Client: The target is the META domain-containing protein from Erwiniaceae.

Target sequence: MKKILPMALLALIVSGCHQHADSGLTAQQLAGQHFILQSVNGVAARSNQGQQPEIAFSDDLRLSGAICNRFFGQGELSGNVLTVKQLGSTRMICSDQQLSHWDSVVAETLSNGAQVTLERGNLTLKGGGHTLKYKAAQ
Starting binder sequence: QVPNLPPAEQRRYARRMAMDLLQMVQKTPMTDKDQDFFVRDLLRAEPAMLDELEEAFREVMEEHPEYFSPELREIIERVLREFRAQ

Co-folded model of the target and the binder:
């Protein structure tokens, strides 16, 4: 009786309920939130014709956003690593070449798996050799 | 932040947003729930331009009807109604 219950309960708790204990992110901590890009690799973000670059998440980690182009994808969160294998995007040309370059940076960051930190509305995505910093919208 | 654009630039920007949805549905498989999320996020970005956005979406849907299923059209119209009611 004691041989199965403790081990099975620990395994079930770790797989289902213990995500909150690891300081790791859950989908619910991102869900329904909208974040404004602050910087890419230490360079301050600029608007795209009055539009601030952004990212938003659904309750099951659909994400969408924009830098030069709009993007959309299904996120997968494993621990604190967010991955988007197939990030769809529009194909428009922006006059701001840095914003066009940053479309590729977002795709590289998410496709390689981004380590995610969220502290007091400050969202950091770090992956593929890049660091993207966002702040929660009001 | 919504920019204070001249009317001609508002129309051009609104059409770009409608073209963004067209390009996304052409290239990316999306469920109805995916489309609802994407459309809501797209329209939330410009709440001050709902009249221009509604017109631009109608124009693009008329020009490219094969990419806008009845289900997607209903999502667009419902989300616009909801944002206007706020």
């Amino acid at each position: 009786m004691k041989k199965i219950l403790p081990m099975a309960l620990l395994a079930l708790i770790v797989s289902g309920c213990h995500q909150h204990a690891d300081s790791g992110l859950t989908a619910q901590q991102l869900a329904g939130q909208h974040f404004i890009l602050q910087s890419v690799n230490g360079v301050a973000a600029r608007s795209n014709q009055g539009q601030q670059p952004e990212i938003a998440f659904s309750d099951d980690l659909r994400l969408s956003g924009a830098i030069c182009n709009r993007f959309f994808g299904q996120g997968e969160l494993s621990g604190n690593v967010l991955t988007v294998k197939q990030l769809g995007s529009t194909r428009m040309i922006c006059s701001d070449q840095q914003l066009s370059h940053w479309d590729s940076v977002v795709a590289e960051t998410l496709s390689n798996g981004a380590q995610v930190t969220l502290e007091r509305g400050n969202l950091t995505l770090k992956g593929g050799g890049h660091t993207l910093k966002y702040k929660a919208a009001q | 932040q919504v920019p204070n654009l001249p009317p001609a630039e508002q129309r051009r920007y609104a059409r770009r947003m409608a073209m963004d949805l067209l390009q996304m549905v052409q290239k990316t498989p999306m469920t109805d729930k995916d489309q609802d999320f994407f459309v809501r996020d797209l329209l939330r970005a410009e709440p001050a331009m709902l009249d221009e956005l509604e017109e631009a979406f109608r124009e693009v849907m008329e020009e490219h009807p094969e990419y806008f299923s009845p289900e997607l059209r209903e999502i667009i119209e419902r989300v616009l109604r909801e944002f206007r009611a706020q």

Every effect discussed here comes from comparing how a structure prediction model rates the interfaces, so structures and outcomes alike are computed, not measured.

Client: Take the starting binder as the best design so far. Is methionine 30 to leucine with lysine 33 to aspartate an upgrade over it for binding?

Consultant: No, it's a large predicted downgrade, so the starting binder stays. Met30, in the loop after helix 1, lies against the target's Phe72. Lys33, at the start of helix 2, pairs with the target's Asp60 but also sits near its Arg62, a like charge. The variant isn't placed reliably on the target, so its new contacts can't be read. Aspartate would face Asp60 with a matching charge, which may contribute, but the two substitutions aren't separated.

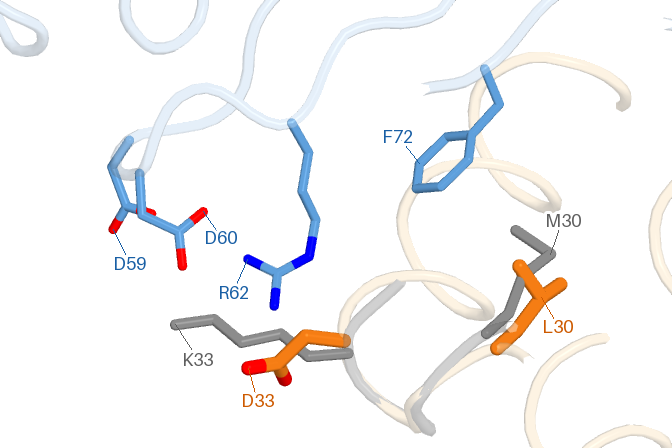
Lysine 33 to aspartate and methionine 30 to leucine, laid onto the earlier design's pose, with the old side chains gray, the new ones orange and target residues Asp59, Asp60, Arg62 and Phe72 blue. The close-ups each come from a single predicted structure, whose polar contacts are dashed; only those that persist from model to model count as bonds in the text.

Client: How does the variant with methionine 24 to arginine, aspartate 34 to arginine and arginine 44 to histidine stack up against the best design so far?

Consultant: Far behind it, by prediction, and it is set aside. Met24, on helix 1, nestles among the target's Phe71, Phe72, Gly88 and Ser89. Asp34, on helix 2, forms a salt bridge with the target's Arg62, and Arg44, in the loop after that helix, bridges to the target's Glu54 and hydrogen-bonds to His34. No dependable new pose emerges. A likely factor is charge: arginine 34 would meet Arg62 with repulsion where there was attraction. The share of each substitution is unknown.

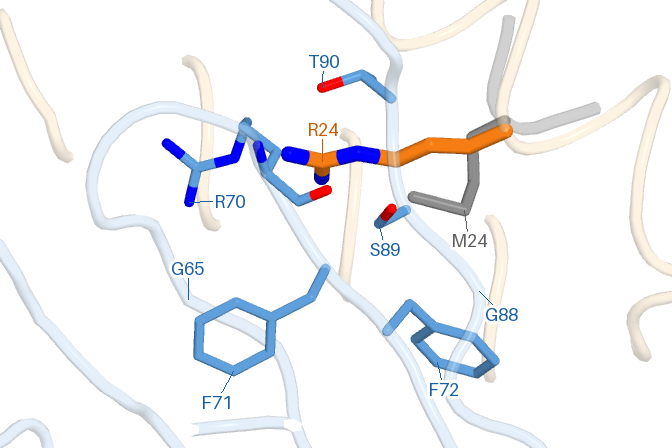
Methionine 24 to arginine, laid onto the earlier design's pose, with target residues Gly65, Arg70, Phe71, Phe72, Gly88, Ser89 and Thr90.

Client: Predict the outcome of aspartate 20 to glutamate, methionine 30 to phenylalanine and arginine 44 to serine on complex formation with the target.

Consultant: Complex formation is predicted to be strongly disfavoured, so the best design is unchanged. Asp20, on helix 1, touches the target's Arg70 and Thr90; Met30 covers Phe72; Arg44 holds Glu54 and His34. The model gives no trustworthy placement for the replacements. Serine is short and uncharged, so it can't replace arginine's salt bridge to Glu54, which may be part of the loss. The other two changes are milder on paper, but nothing here isolates any of the three.

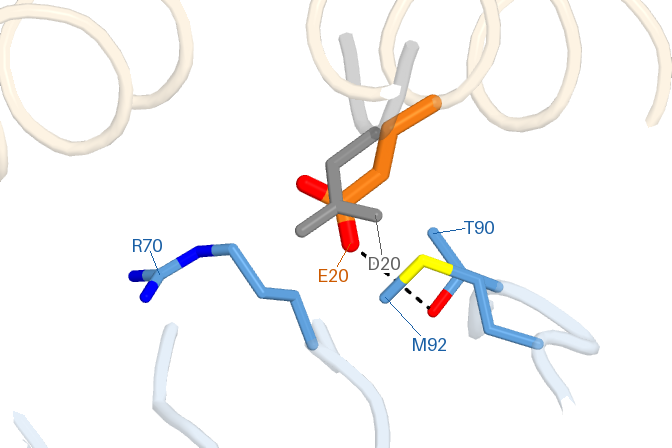
Aspartate 20 to glutamate, with target residues Arg70, Thr90 and Met92.

Client: Is binding lost with leucine 42 to glutamate?

Consultant: Yes, binding is predicted to decline sharply, and the variant is dropped. Leu42, on helix 2, rests against the target's Arg70. A glutamate might be expected to attract that arginine, yet the model finds no convincing bound arrangement. This is a single substitution, so the drop belongs to it. The probable reason is that the position needs an apolar side chain more than a charge, although one contact hardly accounts for so large an effect.

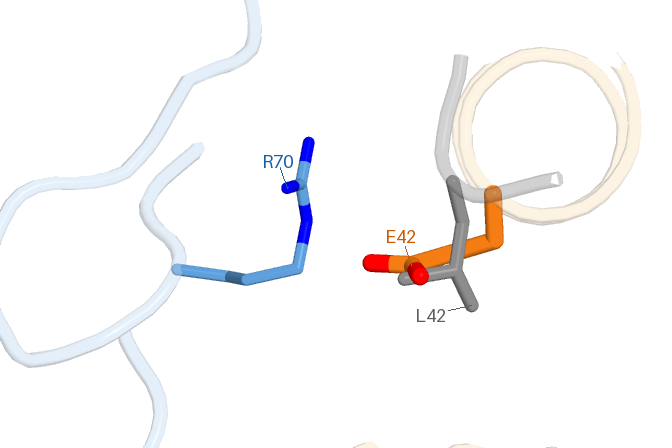
Leucine 42 to glutamate, with target residue Arg70.

Client: Gain, loss or no change from glutamine 1 to glutamate, tyrosine 13 to phenylalanine and phenylalanine 37 to glutamate?

Consultant: Loss, and a large one by prediction; the starting binder remains the best. Gln1, in the leading loop, only grazes the target's Gln51 and Gln52. Tyr13, on helix 1, hydrogen-bonds to Gln51. Phe37, on helix 2, is the broadest contact of the three, reaching Phe57, Ser58, Arg62, Leu63, Ser64 and Phe72 on the target. The new pose is too uncertain to interpret. Putting a charge into that largely greasy pocket is the likeliest problem, though the trio was only tried together.

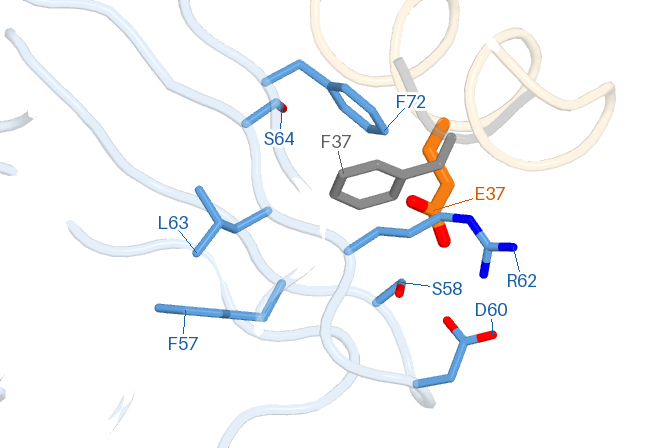
Phenylalanine 37 to glutamate, laid onto the earlier design's pose, with target residues Phe57, Ser58, Asp60, Arg62, Leu63, Ser64 and Phe72.

Client: Suppose someone swapped in arginine 16 to asparagine and lysine 33 to tyrosine. Would that be an upgrade for binding?

Consultant: No, a steep downgrade in the prediction, and it isn't carried forward. Arg16, on helix 1, lies along the target's Met92, while Lys33 pairs with Asp60 and lies over Arg62. The variant has no well-defined position on the target. Asparagine is much shorter than arginine and may not reach Met92, while tyrosine gives up lysine's positive charge. Which substitution does the damage can't be told from this pair.

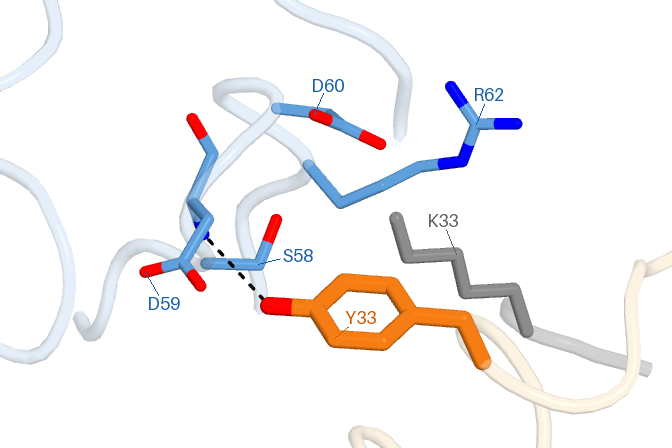
Lysine 33 to tyrosine, with target residues Ser58, Asp59, Asp60 and Arg62.

Client: Is glutamine 1 to histidine, tyrosine 13 to serine and arginine 44 to serine an upgrade over the best design so far?

Consultant: No, it's a predicted downgrade, a plain one, and the starting binder still leads. Here the new contacts can be read. Histidine 1 has no lasting contact with the target, serine 13 loses the hydrogen bond to Gln51 and merely brushes it, and serine 44 loses the salt bridge to Glu54 and most of its hold on His34. Lys33 also lets go of Asp60 and Arg62. Shorter side chains leaving contacts unfilled is a reasonable reading, with the blame shared.

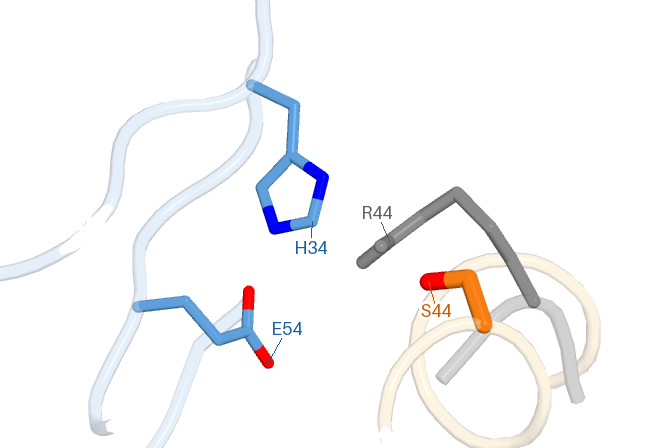
Arginine 44 to serine, with target residues His34 and Glu54.

Client: How does the variant with aspartate 41 to alanine and alanine 45 to arginine stack up against the best design so far?

Consultant: Ahead of it, by prediction, and it becomes the new best. Asp41, on helix 2, had a salt bridge with the target's Arg70 and a hydrogen bond to Ser64, but sat near Glu54, a like charge. Alanine 41 gives up nearly all of that. Position 45, in the loop after helix 2, previously touched nothing; arginine 45 now covers His34 and Glu54, and its side chain hydrogen-bonds to the backbone of Gln52. Arg44 loses its bonds to His34 and Glu54 in exchange. Better charge matching around Glu54 may explain the gain, but the pair isn't separated.

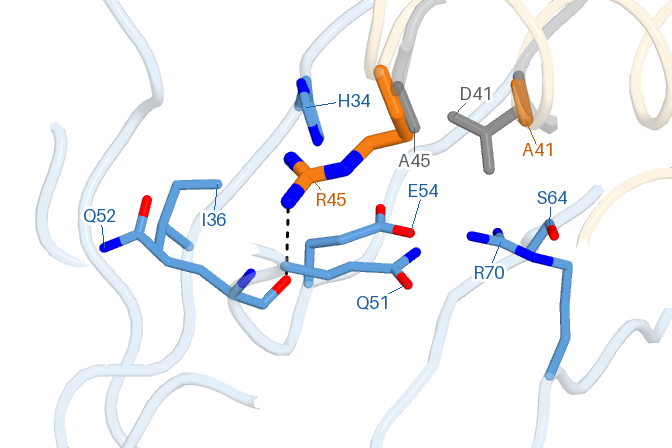
Alanine 45 to arginine and aspartate 41 to alanine, with target residues His34, Ile36, Gln51, Gln52, Glu54, Ser64 and Arg70.

Client: With those two substitutions in place, predict the outcome of lysine 27 to threonine on complex formation.

Consultant: Complex formation is predicted to be favoured, so threonine 27 joins the best design. Lys27, near the end of helix 1, sat close to the target's Arg91, positive against positive. Threonine only skims Ser89 and Arg91. Removing that repulsion is the simplest explanation. Elsewhere, Tyr13 and Arg45 both gain hydrogen bonds to Gln51, while Arg45 moves off His34.

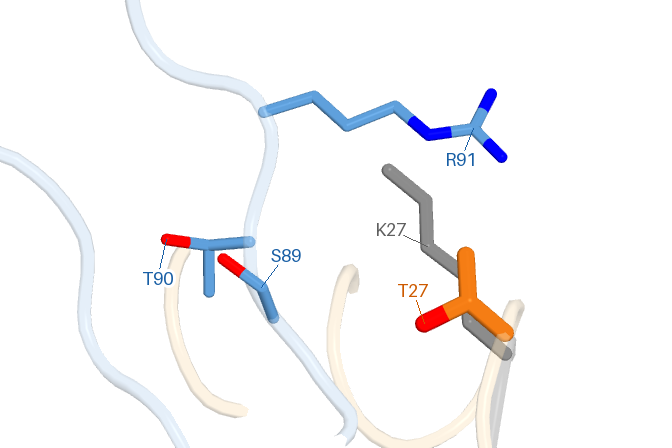
Lysine 27 to threonine, with target residues Ser89, Thr90 and Arg91.

Client: Is binding lost with aspartate 34 to alanine?

Consultant: Yes, binding is predicted to fall a long way, and Asp34 stays. Before, it had a salt bridge with the target's Arg62 and also touched Phe72. Alanine keeps some contact with Arg62 but has no charge to pair with it, and the Phe72 contact goes. As a lone substitution, this points to the negative charge as something the position needs.

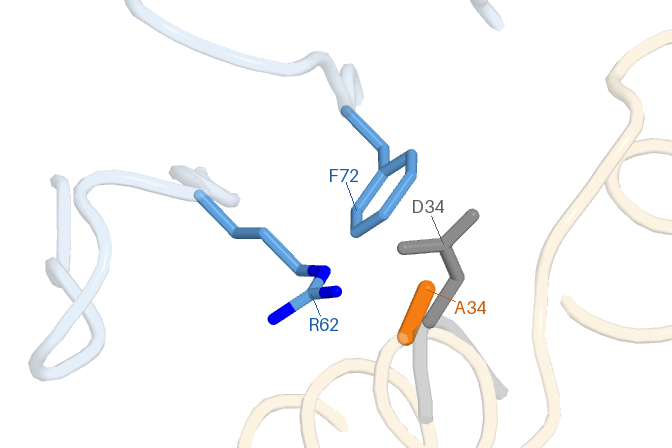
Aspartate 34 to alanine, with target residues Arg62 and Phe72.

Client: Gain, loss or no change from alanine 8 to glycine, alanine 41 to glutamine and glutamate 74 to arginine?

Consultant: Gain, by prediction, and all three are carried forward. Positions 8, on helix 1, and 74, on helix 4, don't touch the target before or after. Position 41 does: alanine barely met Ser64, whereas glutamine lies against Ala56. Asp20 also gains a salt bridge with Arg70, and Arg44 regains its hydrogen bond to His34, while Glu46 loses one to Gln51. Glutamine's extra reach may help, but credit can't be assigned within the trio.

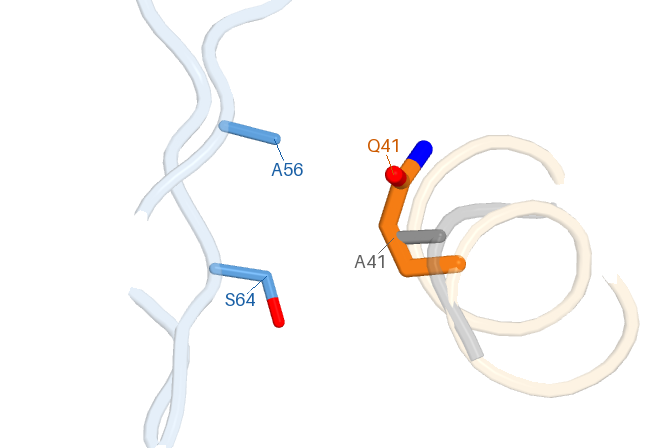
Alanine 41 to glutamine, with target residues Ala56 and Ser64.

Client: Suppose someone swapped in glutamine 23 to phenylalanine and phenylalanine 38 to tyrosine on that new best. Would that be an upgrade for binding?

Consultant: No, a downgrade, as modelled, and it goes no further. Gln23, on helix 1, touches Thr90 and Met92, and its side chain hydrogen-bonds to the backbone of Arg91. Phenylalanine 23 keeps company with Ser89, Thr90 and Arg91 but can't make that bond. Tyrosine 38, on helix 2, keeps the old contacts with Arg70 and Phe72, and Met24 loses Phe71. The missing hydrogen bond is a plausible cause, not an isolated one.

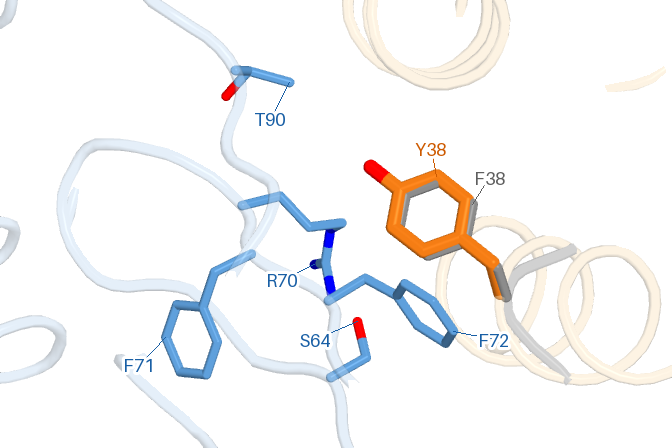
Phenylalanine 38 to tyrosine, with target residues Ser64, Arg70, Phe71, Phe72 and Thr90.

Client: Is phenylalanine 38 to tryptophan, alone, an upgrade over the best design so far?

Consultant: No, it's a large predicted downgrade, and Phe38 is kept. Tryptophan trades the contact with Arg70 for one with Ser64 while holding Phe72. Meanwhile Met24 loses Phe71, Gly88 and Ser89, and Lys33 gains a salt bridge with Asp60 that doesn't compensate. The larger ring system probably crowds the site and disturbs its neighbours.

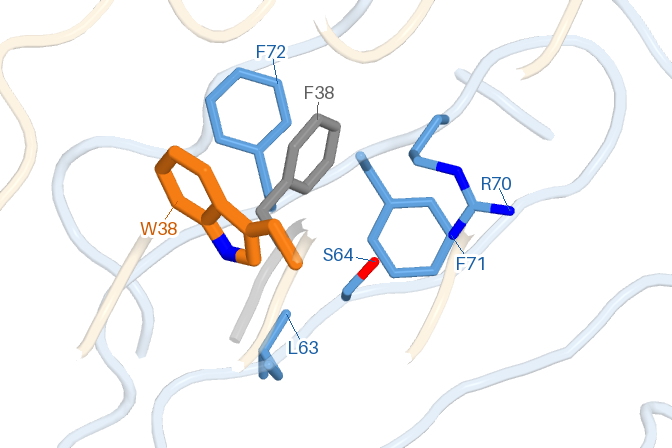
Phenylalanine 38 to tryptophan, with target residues Leu63, Ser64, Arg70, Phe71 and Phe72.

Client: How does the arginine 16 to serine variant stack up against the best design so far?

Consultant: Behind it, in the prediction, so Arg16 remains. In the current best, its side chain hydrogen-bonds to the backbone of the target's Cys68 and lies along Met92. Serine 16 has no steady contact, presumably because it is too short. New touches from Thr28 to Gly88 and Gln41 to Ser64 don't make up the difference.

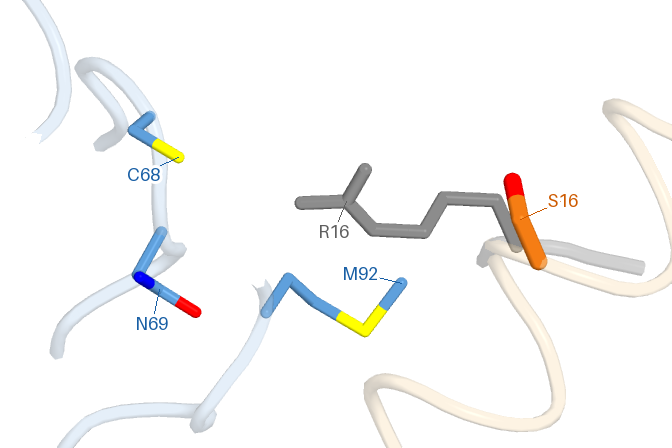
Arginine 16 to serine, with target residues Cys68, Asn69 and Met92.

Client: Predict the outcome of arginine 16 to alanine with aspartate 20 to glutamate on complex formation.

Consultant: Complex formation is predicted to be disfavoured, and the best design holds. Alanine 16 loses Cys68 and Met92, just as serine did. Glutamate 20 keeps the salt bridge with Arg70 and the contact with Thr90, and adds Met92. The lost arginine is therefore the likelier culprit, though glutamate 20 isn't cleared by this pair.

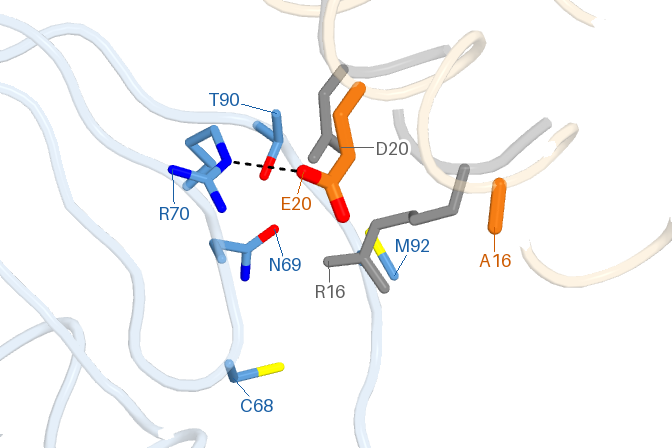
Aspartate 20 to glutamate and arginine 16 to alanine, with target residues Cys68, Asn69, Arg70, Thr90 and Met92.

Client: Is binding lost with lysine 33 to glutamate?

Consultant: No, it's predicted to be preserved, but without a gain it isn't adopted. Lys33 currently lies over the target's Arg62. Glutamate forms a salt bridge with Arg62 but comes near Asp60, a like charge. Those effects may roughly cancel. So a negative charge here isn't ruinous in itself, which leaves the failure of the earlier pair containing aspartate 33 unexplained.

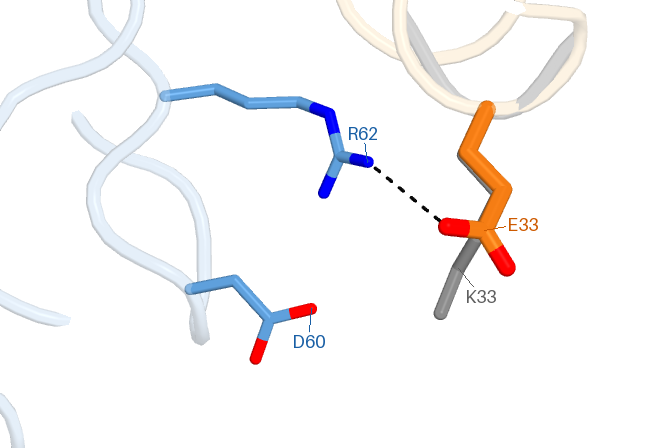
Lysine 33 to glutamate, with target residues Asp60 and Arg62.

Client: Gain, loss or no change from glutamine 1 to histidine, threonine 28 to tyrosine and methionine 30 to phenylalanine?

Consultant: No change, by prediction, and the best design stands. Histidine 1 loses faint touches on His34 and Ala137. Tyrosine 28, in the loop after helix 1, makes firmer contact with Phe72, Gln86 and Gly88 than threonine did, and phenylalanine 30 still covers Phe72. The added contact brings no net benefit, and the contacts don't say why. Phenylalanine 30 is at least tolerated in this company.

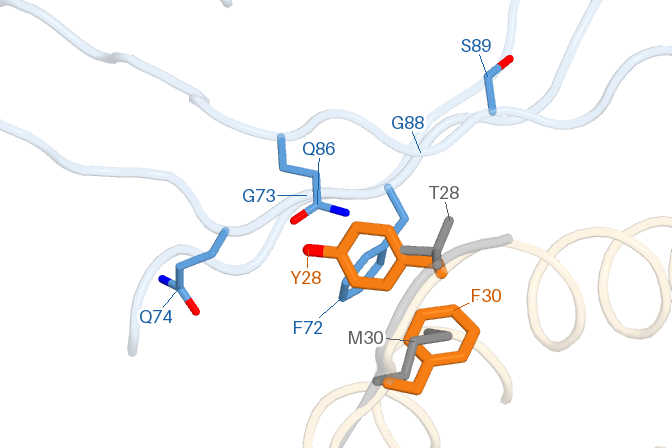
Threonine 28 to tyrosine and methionine 30 to phenylalanine, with target residues Phe72, Gly73, Gln74, Gln86, Gly88 and Ser89.

Client: Suppose someone swapped in leucine 42 to alanine. Would that be an upgrade for binding?

Consultant: No, a severe downgrade, as predicted, and Leu42 stays. Alanine scarcely reaches Arg70, and Asp20 loses its salt bridge with that same residue. Together with the glutamate result, this suggests that position 42 needs apolar bulk: alanine lacks the size, glutamate the greasiness.

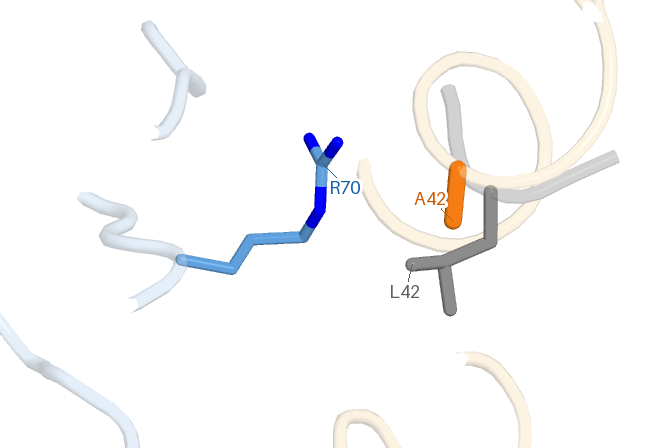
Leucine 42 to alanine, with target residue Arg70.

Client: Which design is the overall best, then?

Consultant: The one with glycine 8, threonine 27, glutamine 41, arginine 45 and arginine 74, predicted to be far better than the starting binder.

Final binder sequence: QVPNLPPGEQRRYARRMAMDLLQMVQTTPMTDKDQDFFVRQLLRREPAMLDELEEAFREVMEEHPEYFSPELRRIIERVLREFRAQ

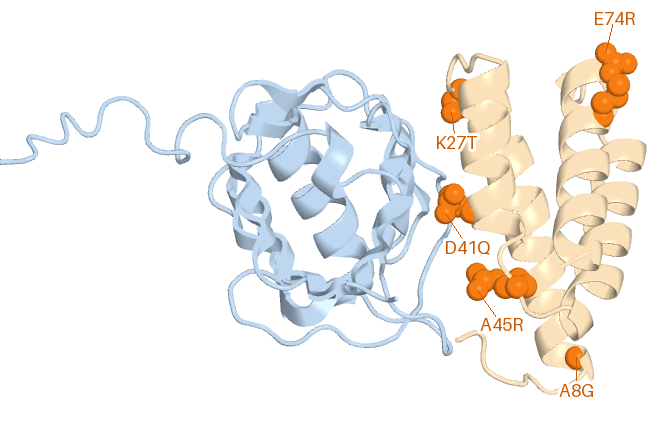
The whole final complex, with the target pale blue, the binder pale orange and the side chains that differ from the start shown as orange spheres.

Client: What does this target want from a binder?

Consultant: The predictions favor two helices laid across its Phe72 and Arg70 region, with greasy side chains at the centre and matched charges around them. Leucine at 42 and phenylalanine at 38 have the clearest support: 42 tolerates neither a small nor a charged replacement, and 38 doesn't accept tryptophan. Phe37 and Met24 make broad apolar contacts, but their charged replacements were tried only in groups, so their importance is inferred.

For charge, position 34 wants an acid facing the target's Arg62, and position 16 wants a long side chain, with arginine reaching Cys68 and Met92. Asp20 pairs with Arg70; glutamate can keep that bridge, but its own effect is unresolved. At 27, the small, neutral threonine is favored over a lysine facing Arg91. Position 33 accepts lysine or glutamate alike. Arginines at 44 and 45 suit the patch around His34 and Glu54, though neither was tested alone.

Avoid setting like charges against each other, shortening side chains that reach the target, and overfilling the pocket at 38. Extra contact isn't a reliable goal either, as tyrosine 28 shows.